# Reading a minibinder interface through its mutants

The target is a carboxymuconolactone decarboxylase-like domain-containing protein from Bacilli. Its site is mostly helical, bordered by loops, and mixes hydrophobic patches with charged side chains. The binder is a 94-residue minibinder. All structures and binding effects here are computed predictions, and none has been measured.

Target sequence: MSARFNLMKENAEVYATLGKLDTLGRESSIPKDLQELIKIYASSLNHCAFCIDMHTKEALENGETVQRVMGVNAWREAPFYTDKERVVLELVEEVTFIHQHGVSDAVYSELEKHYGEKEIGELYLLITTINAYNRLGVMSRLQPKVDK

Starting binder: GDEEEKRLVKEFKEIAKEDNGEFGYARQANNALAYVRSQDLSKKEKVELVRRLRRRIEKELRKYFKDDPDMLKGLLTYLKVKFDFEIELIRRDK

Computed backbone of the complex, before any changes:
């Protein structure tokens, strides 16, 4: 299936502006492995196949395990994540499905036990930026290349 | 090192051949900037490295996309915004 449109080609400034948000997230204080888990989980929740493929490959290249990558979709049932990671994964879910219940007081209270306000803002940035890319990938029908 | 810089630049050409679309180029730009951030260099040296990498990447993209000027314009715009922003961030670091 061909992509429906190419944002970089048709709306270069829009795509480049998303790139600045991406840079800020990548250079945030949030550990790289947690950044990758955020991106993989959000992409899975939004059913963005291109984003799942890309971020899975990046995570594995950077030393993440298949176990943690595959397990993230069932993180509540898996013993592979720290308490700090688990609260962030729950936050990813609630922010991604913001229309359902917003962000619950229970999740936000737990988040505050592990993170200060600056880190919370960086988590907001990572979650919202990947969600923007997920919407682009799904709306444009971007497909991952099939590996040999 | 110089060999790592050549490899980073060469990957933009390989992405163009593989038809990975705009996200392939964005990924490789991030790889190039991560390389700069990983170097044990002064702020000034990092800024020069960002500028050198951008010049070399753009030179290759101009050769490859001379028959697709709209895509070339998009790529050049993306690289300019992304790499200039990285320079701003480097200069702000303590």

Each mutant is made from, and compared with, the baseline, the best design so far. Mutated positions always belong to the binder.

## 1. Position 23

Q: F23, on helix 2, nestles among target Y15, F50, Y133, L136 and L142. What does F to Y at position 23 do?

A: It is expected to reduce affinity, so the baseline stays. Of those partners, tyrosine keeps only F50 and L142. Its hydroxyl probably suits this hydrophobic pocket poorly.

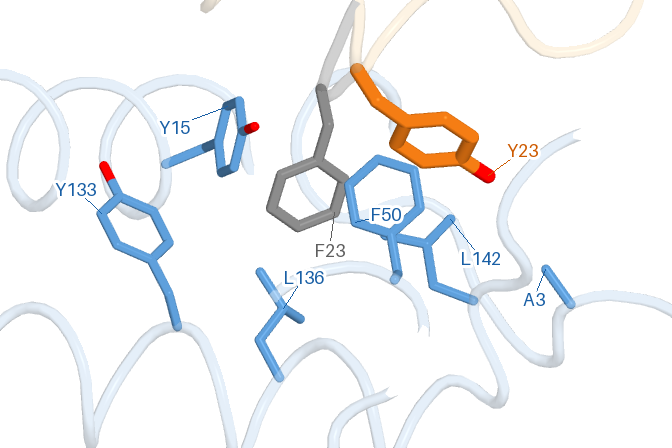
F to Y at position 23 near target Y15, F50 and L142, with the old side chain gray, the new orange and target residues blue. The close-ups each come from a single predicted structure, whose polar contacts are dashed; the text goes by what most predictions agree on, which may be fewer bonds.

## 2. Positions 18, 75 and 78

Q: E18 pairs with target K145. On helix 4, L75 touches target M8, and Y78 covers M8, Y15 and A16. What follows from E to V at position 18, L to I at 75 and Y to V at 78?

A: Predicted affinity falls sharply. I75 still meets target M8, but V18 cannot form the salt bridge and V78 misses target A16. Either loss could contribute.

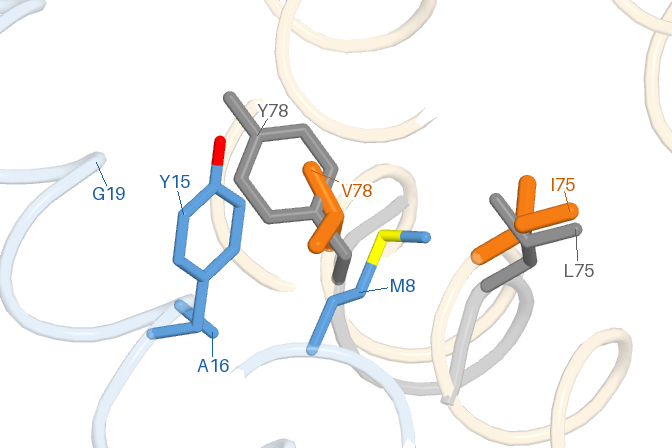
Y to V at position 78 and L to I at 75, near target M8, Y15 and A16.

## 3. Position 34

Q: A34, on helix 2, has no lasting target contact. How does A to D at position 34 fare?

A: It is expected to enhance affinity and joins the baseline. D34 forms a salt bridge with target R26, which apparently outweighs losing the one between binder E18 and target K145.

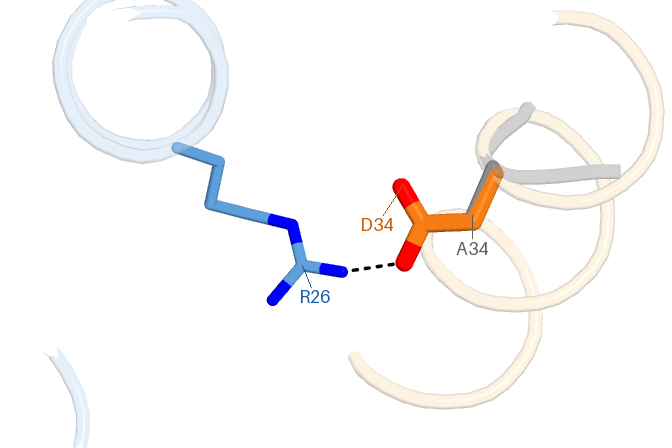
A to D at position 34, beside target R26.

## 4. Positions 23, 25 and 78

Q: F23 fills its pocket, Y25 grazes target M8, and Y78 covers target M8, Y15 and A16. What about F to H at position 23, Y to S at 25 and Y to M at 78?

A: A large reduction in affinity is expected. Polar H23 loses target M54, Y133 and L136, S25 makes no contact, and M78 loses target A16. Thinner hydrophobic packing is a plausible shared cause.

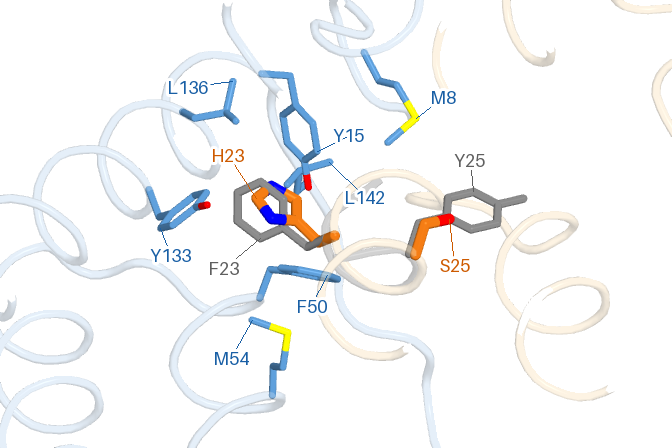
F to H at position 23 and Y to S at 25, near target M8, Y15 and F50.

## 5. Position 34

Q: D34 pairs with target R26. What happens with D to F at position 34?

A: The mutation is expected to reduce affinity. F34 finds no stable partner, suggesting that this spot rewards charge over bulk.

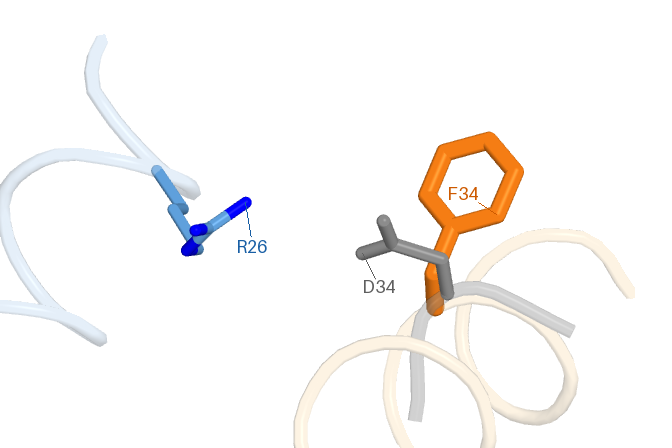
D to F at position 34, beside target R26.

## 6. Position 74

Q: G74, on helix 4, lies just within reach of target M8 and A12. What does G to M at position 74 bring?

A: Affinity is expected to drop steeply. M74 meets target M8 and K9, but binder E22 loses its backbone hydrogen bond to target L7. The added bulk may pry the surfaces apart.

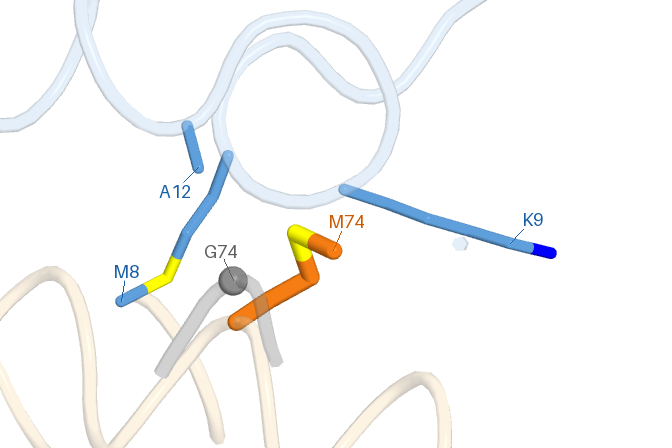
G to M at position 74, near target M8, K9 and A12.

## 7. Positions 18, 26 and 89

Q: E18 now only brushes target K145, A26 rests on target Y15, and L89 on target L24. How do E to V at position 18, A to W at 26 and L to K at 89 fare?

A: They are expected to reduce affinity greatly. V18 touches nothing, W26 moves to target D22 and M54, and K89 trades target L24 for a salt bridge with E27. Binder E22 loses target L7, so the large tryptophan may displace helix 2.

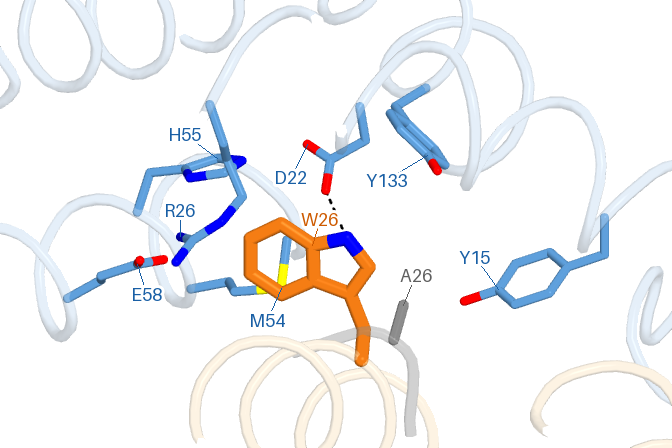
A to W at position 26, near target Y15, D22 and M54.

## 8. Positions 27, 74 and 85

Q: R27 lies along target M54 and pairs with E58 and E61. G74 skims target M8 and A12, while F85 covers target K20, T23 and L24. What about R to S at position 27, G to S at 74 and F to V at 85?

A: Lower affinity is expected. S27 hydrogen-bonds to target E58 and S74 to the backbone of target M8 and K9, while V85 loses target L24. The new bonds may not repay the lost salt bridges and packing.

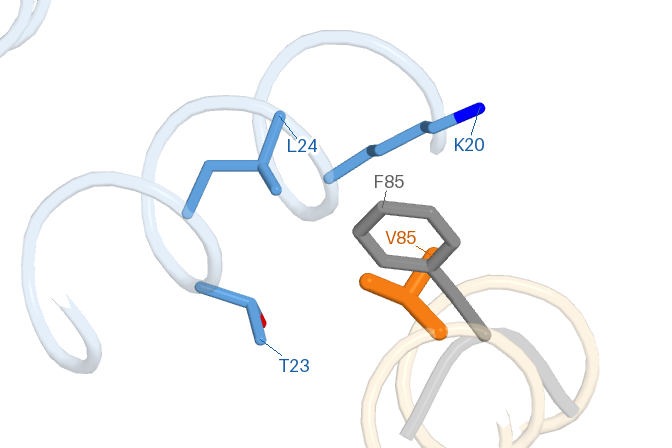
F to V at position 85, near target K20, T23 and L24.

## 9. Position 89

Q: L89, on helix 4, leans against target L24. What does L to N at position 89 do?

A: Predicted affinity declines. N89 hydrogen-bonds to target E27 instead, probably a poor exchange for two leucines shielding each other from water.

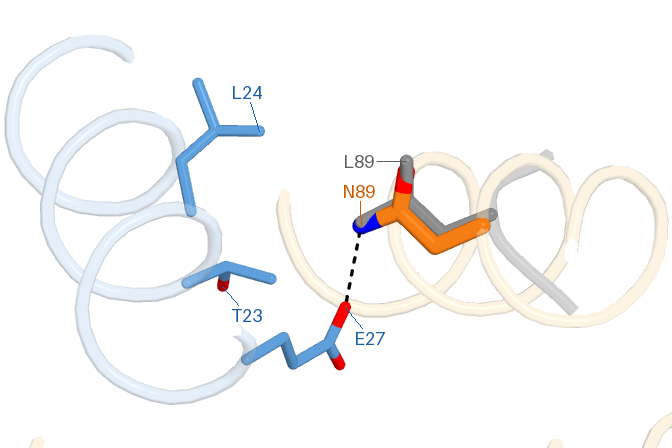
L to N at position 89, near target L24 and E27.

## 10. Position 20

Q: N20 sits in a loop without a regular target partner. How does N to Q at position 20 fare?

A: Affinity is expected to stay about the same, and the baseline stands. Q20 only grazes target F50 and the loop from L142 to K145, seemingly too lightly to matter.

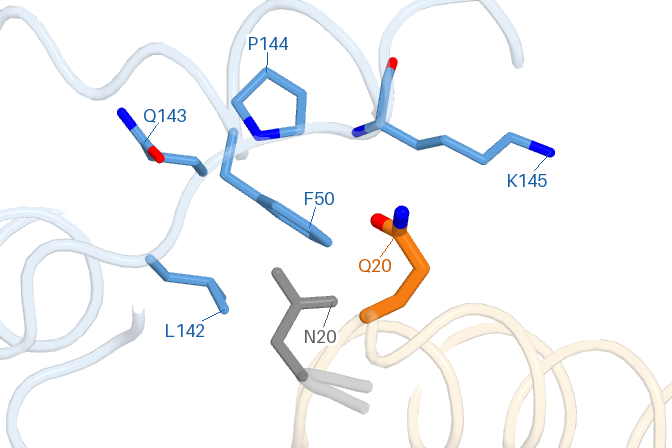
N to Q at position 20, near target F50, L142 and K145.

## 11. Position 24

Q: G24, on helix 2, makes no persistent target contact. What follows from G to Y at position 24?

A: This mutant is expected to enhance affinity and becomes the baseline. Y24 lies against target F50 and hydrogen-bonds to the backbone of target K145, apparently using open space for both ring and hydroxyl.

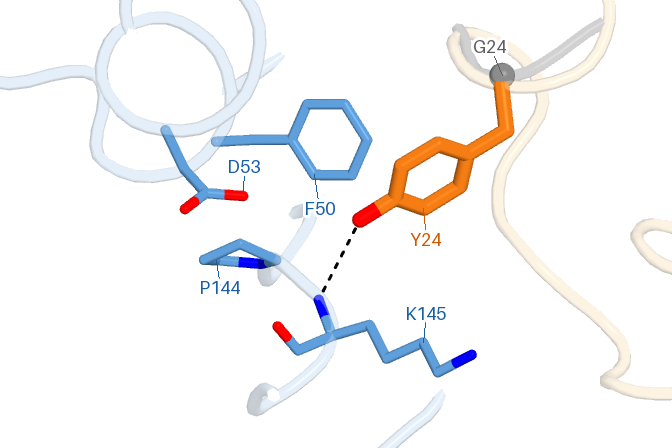
G to Y at position 24, near target F50 and K145.

## 12. Positions 21, 24 and 27

Q: G21 brushes target L142, Y24 engages target F50 and K145, and R27 meets target M54 and E61. What about G to D at position 21, Y to W at 24 and R to N at 27?

A: Little change in affinity is expected, so the baseline remains. D21 contacts target L142 and W24 covers target F50 and M54. This may offset losing the tyrosine's hydrogen bond and the arginine's salt bridge.

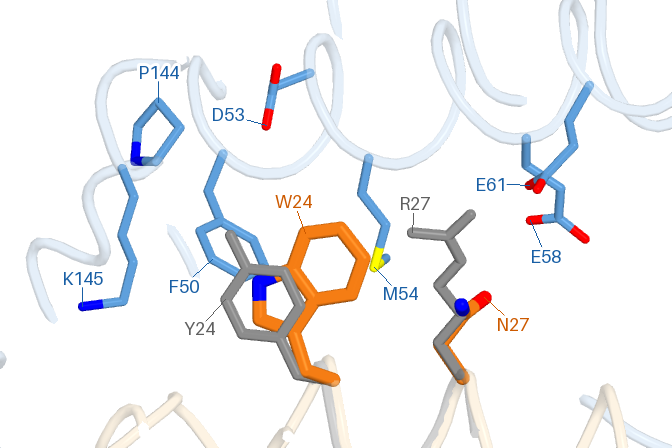
Y to W at position 24 and R to N at 27, near target F50, M54 and E61.

## 13. Positions 18, 23 and 26

Q: E18 again pairs with target K145, F23 occupies its pocket, and A26 touches target Y15. How do E to W at position 18, F to V at 23 and A to V at 26 fare?

A: Expect a much lower predicted affinity. W18 touches target K145 without a salt bridge, V26 keeps target Y15, and V23 reaches only target F50 and L142. An underfilled pocket likely contributes.

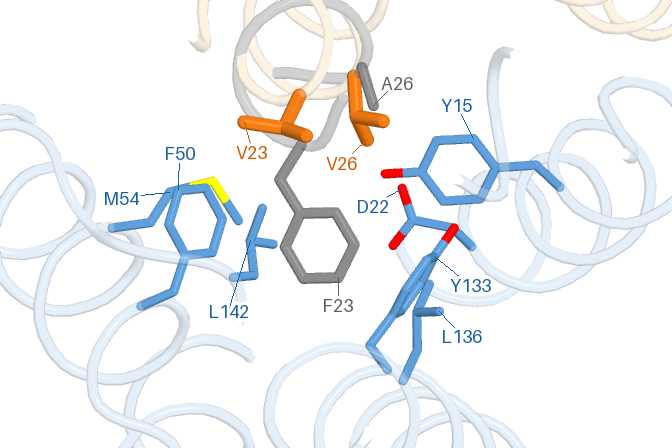
F to V at position 23 and A to V at 26, near target Y15, F50 and L142.

## 14. Position 82

Q: K82, on helix 4, pairs with target D22 and hydrogen-bonds to target T23 and the G19 backbone. What does K to M at position 82 do?

A: It is expected to reduce affinity. M82 rests against target G19 and K20 but lacks the charged amino group, whose polar bonds probably anchor this spot.

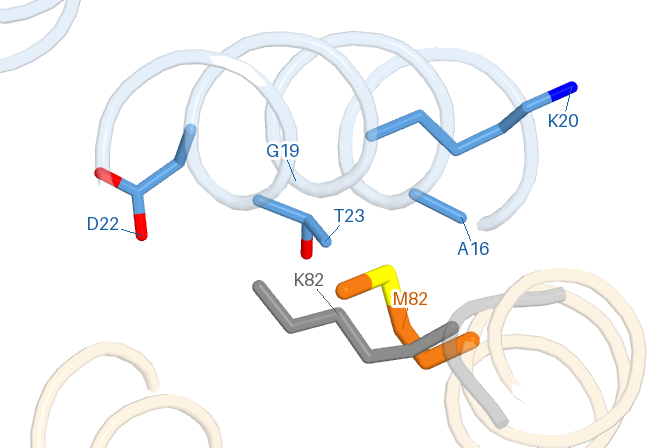
K to M at position 82, near target G19, D22 and T23.

## 15. Positions 27, 37 and 71

Q: R27 pairs with target E61, R37 pairs with target E27, and M71 touches target K9. What follows from R to P at position 27, R to E at 37 and M to K at 71?

A: Affinity is expected to suffer badly. P27 keeps only target M54, E37 faces the like-charged target E27, and K71 loses contact. Repulsion and a proline straining helix 2 could both contribute.

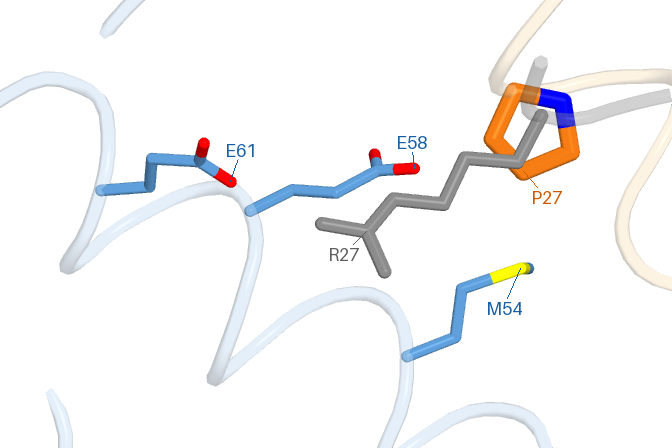
R to P at position 27, near target M54, E58 and E61.

## 16. Positions 27, 37 and 78

Q: R27 and R37 pair with target E61 and E27, and Y78 covers target M8, Y15 and A16. What about R to H at position 27, R to W at 37 and Y to M at 78?

A: Together they are expected to reduce affinity. H27 touches target M54 and E58, W37 skims target E27, and M78 keeps only target Y15. Lost charge pairing and reduced coverage are both plausible causes.

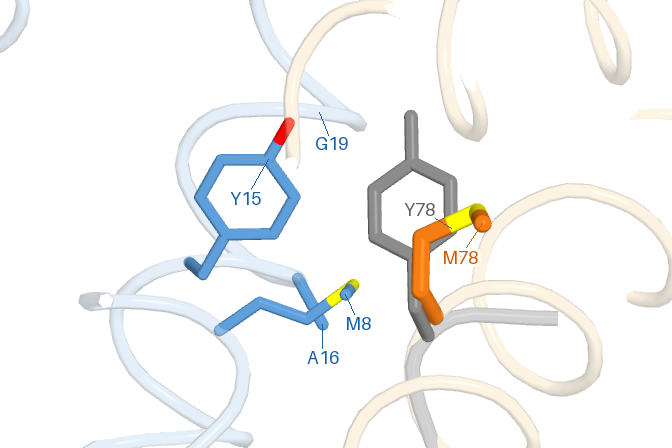
Y to M at position 78, near target M8, Y15 and A16.

## 17. Positions 23, 34 and 37

Q: F23 sits in its pocket, D34 pairs with target R26, and R37 with target E27. How do F to M at position 23, D to E at 34 and R to K at 37 fare?

A: Predicted affinity goes down. M23 keeps much of the pocket, and E34 pairs with target R26 and K32. K37 leaves target E27 and approaches target K32, so repulsion may play a part.

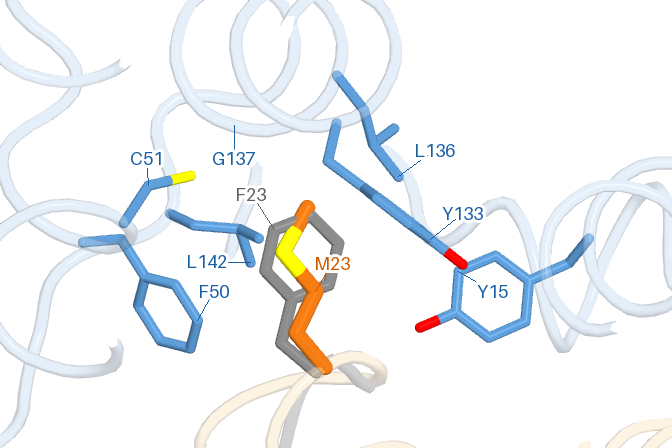
F to M at position 23, near target F50, Y133, L136 and L142.

## 18. Positions 21, 23 and 85

Q: G21 brushes target L142, F23 fills its pocket, and F85 covers target K20, T23 and L24. What about G to N at position 21, F to M at 23 and F to V at 85?

A: The combination is expected to enhance affinity and becomes the baseline. N21 gains target F50, M23 retains target F50, Y133, L136 and L142, and V85 keeps the phenylalanine's partners. M23 and V85 also appear in unfavorable mutants, and the contacts do not reveal which mutation helps.

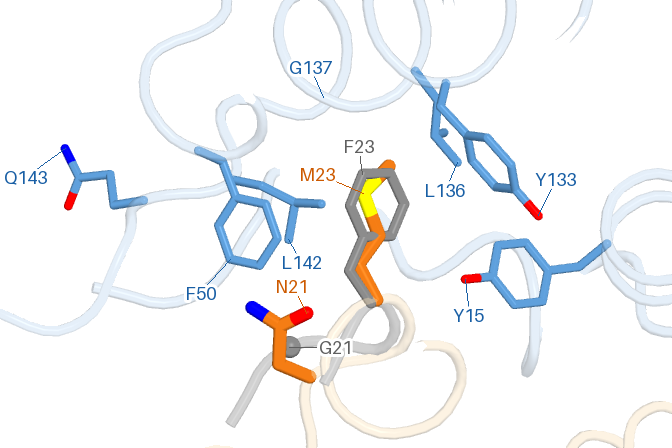
F to M at position 23 and G to N at 21, near target F50, L136 and L142.

## What this target wants

The best design carries N21, M23, Y24, D34 and V85. It is expected to have much higher affinity than the start, and its interface is predicted with confidence.

Final binder: GDEEEKRLVKEFKEIAKEDNNEMYYARQANNALDYVRSQDLSKKEKVELVRRLRRRIEKELRKYFKDDPDMLKGLLTYLKVKFDVEIELIRRDK

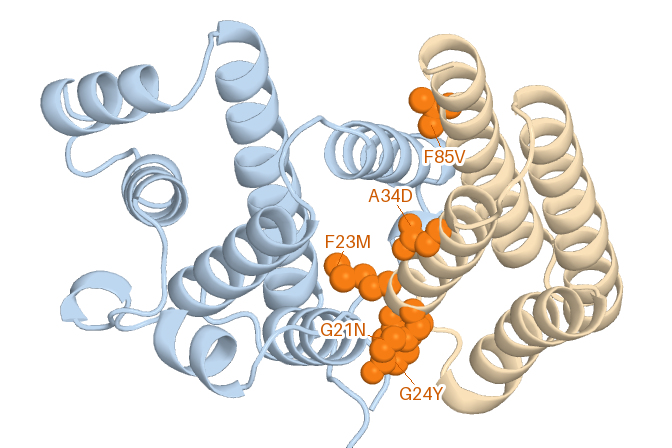
The final complex, with the target pale blue, the binder pale orange and side chains that differ from the start as orange spheres.

The predictions favor a sizable nonpolar side chain, F or M, at binder position 23, in the pocket lined by target F50, Y133, L136 and L142. They also favor an aromatic at 24 against target F50, aspartate at 34 for target R26, lysine at 82 for target D22 and T23, and leucine at 89 against target L24.

Evidence from combined mutations less firmly supports keeping binder Y78 over target M8 and Y15, and binder R37 opposite target E27. Binder E22 is never mutated, but its backbone hydrogen bond to target L7 disappears in several of the least favorable mutants.

The predictions disfavor polar or small residues at binder position 23, bulk at 74 and possibly 26, and probably proline within helix 2 or an acid at 37. A new contact is not enough if it costs a better one nearby.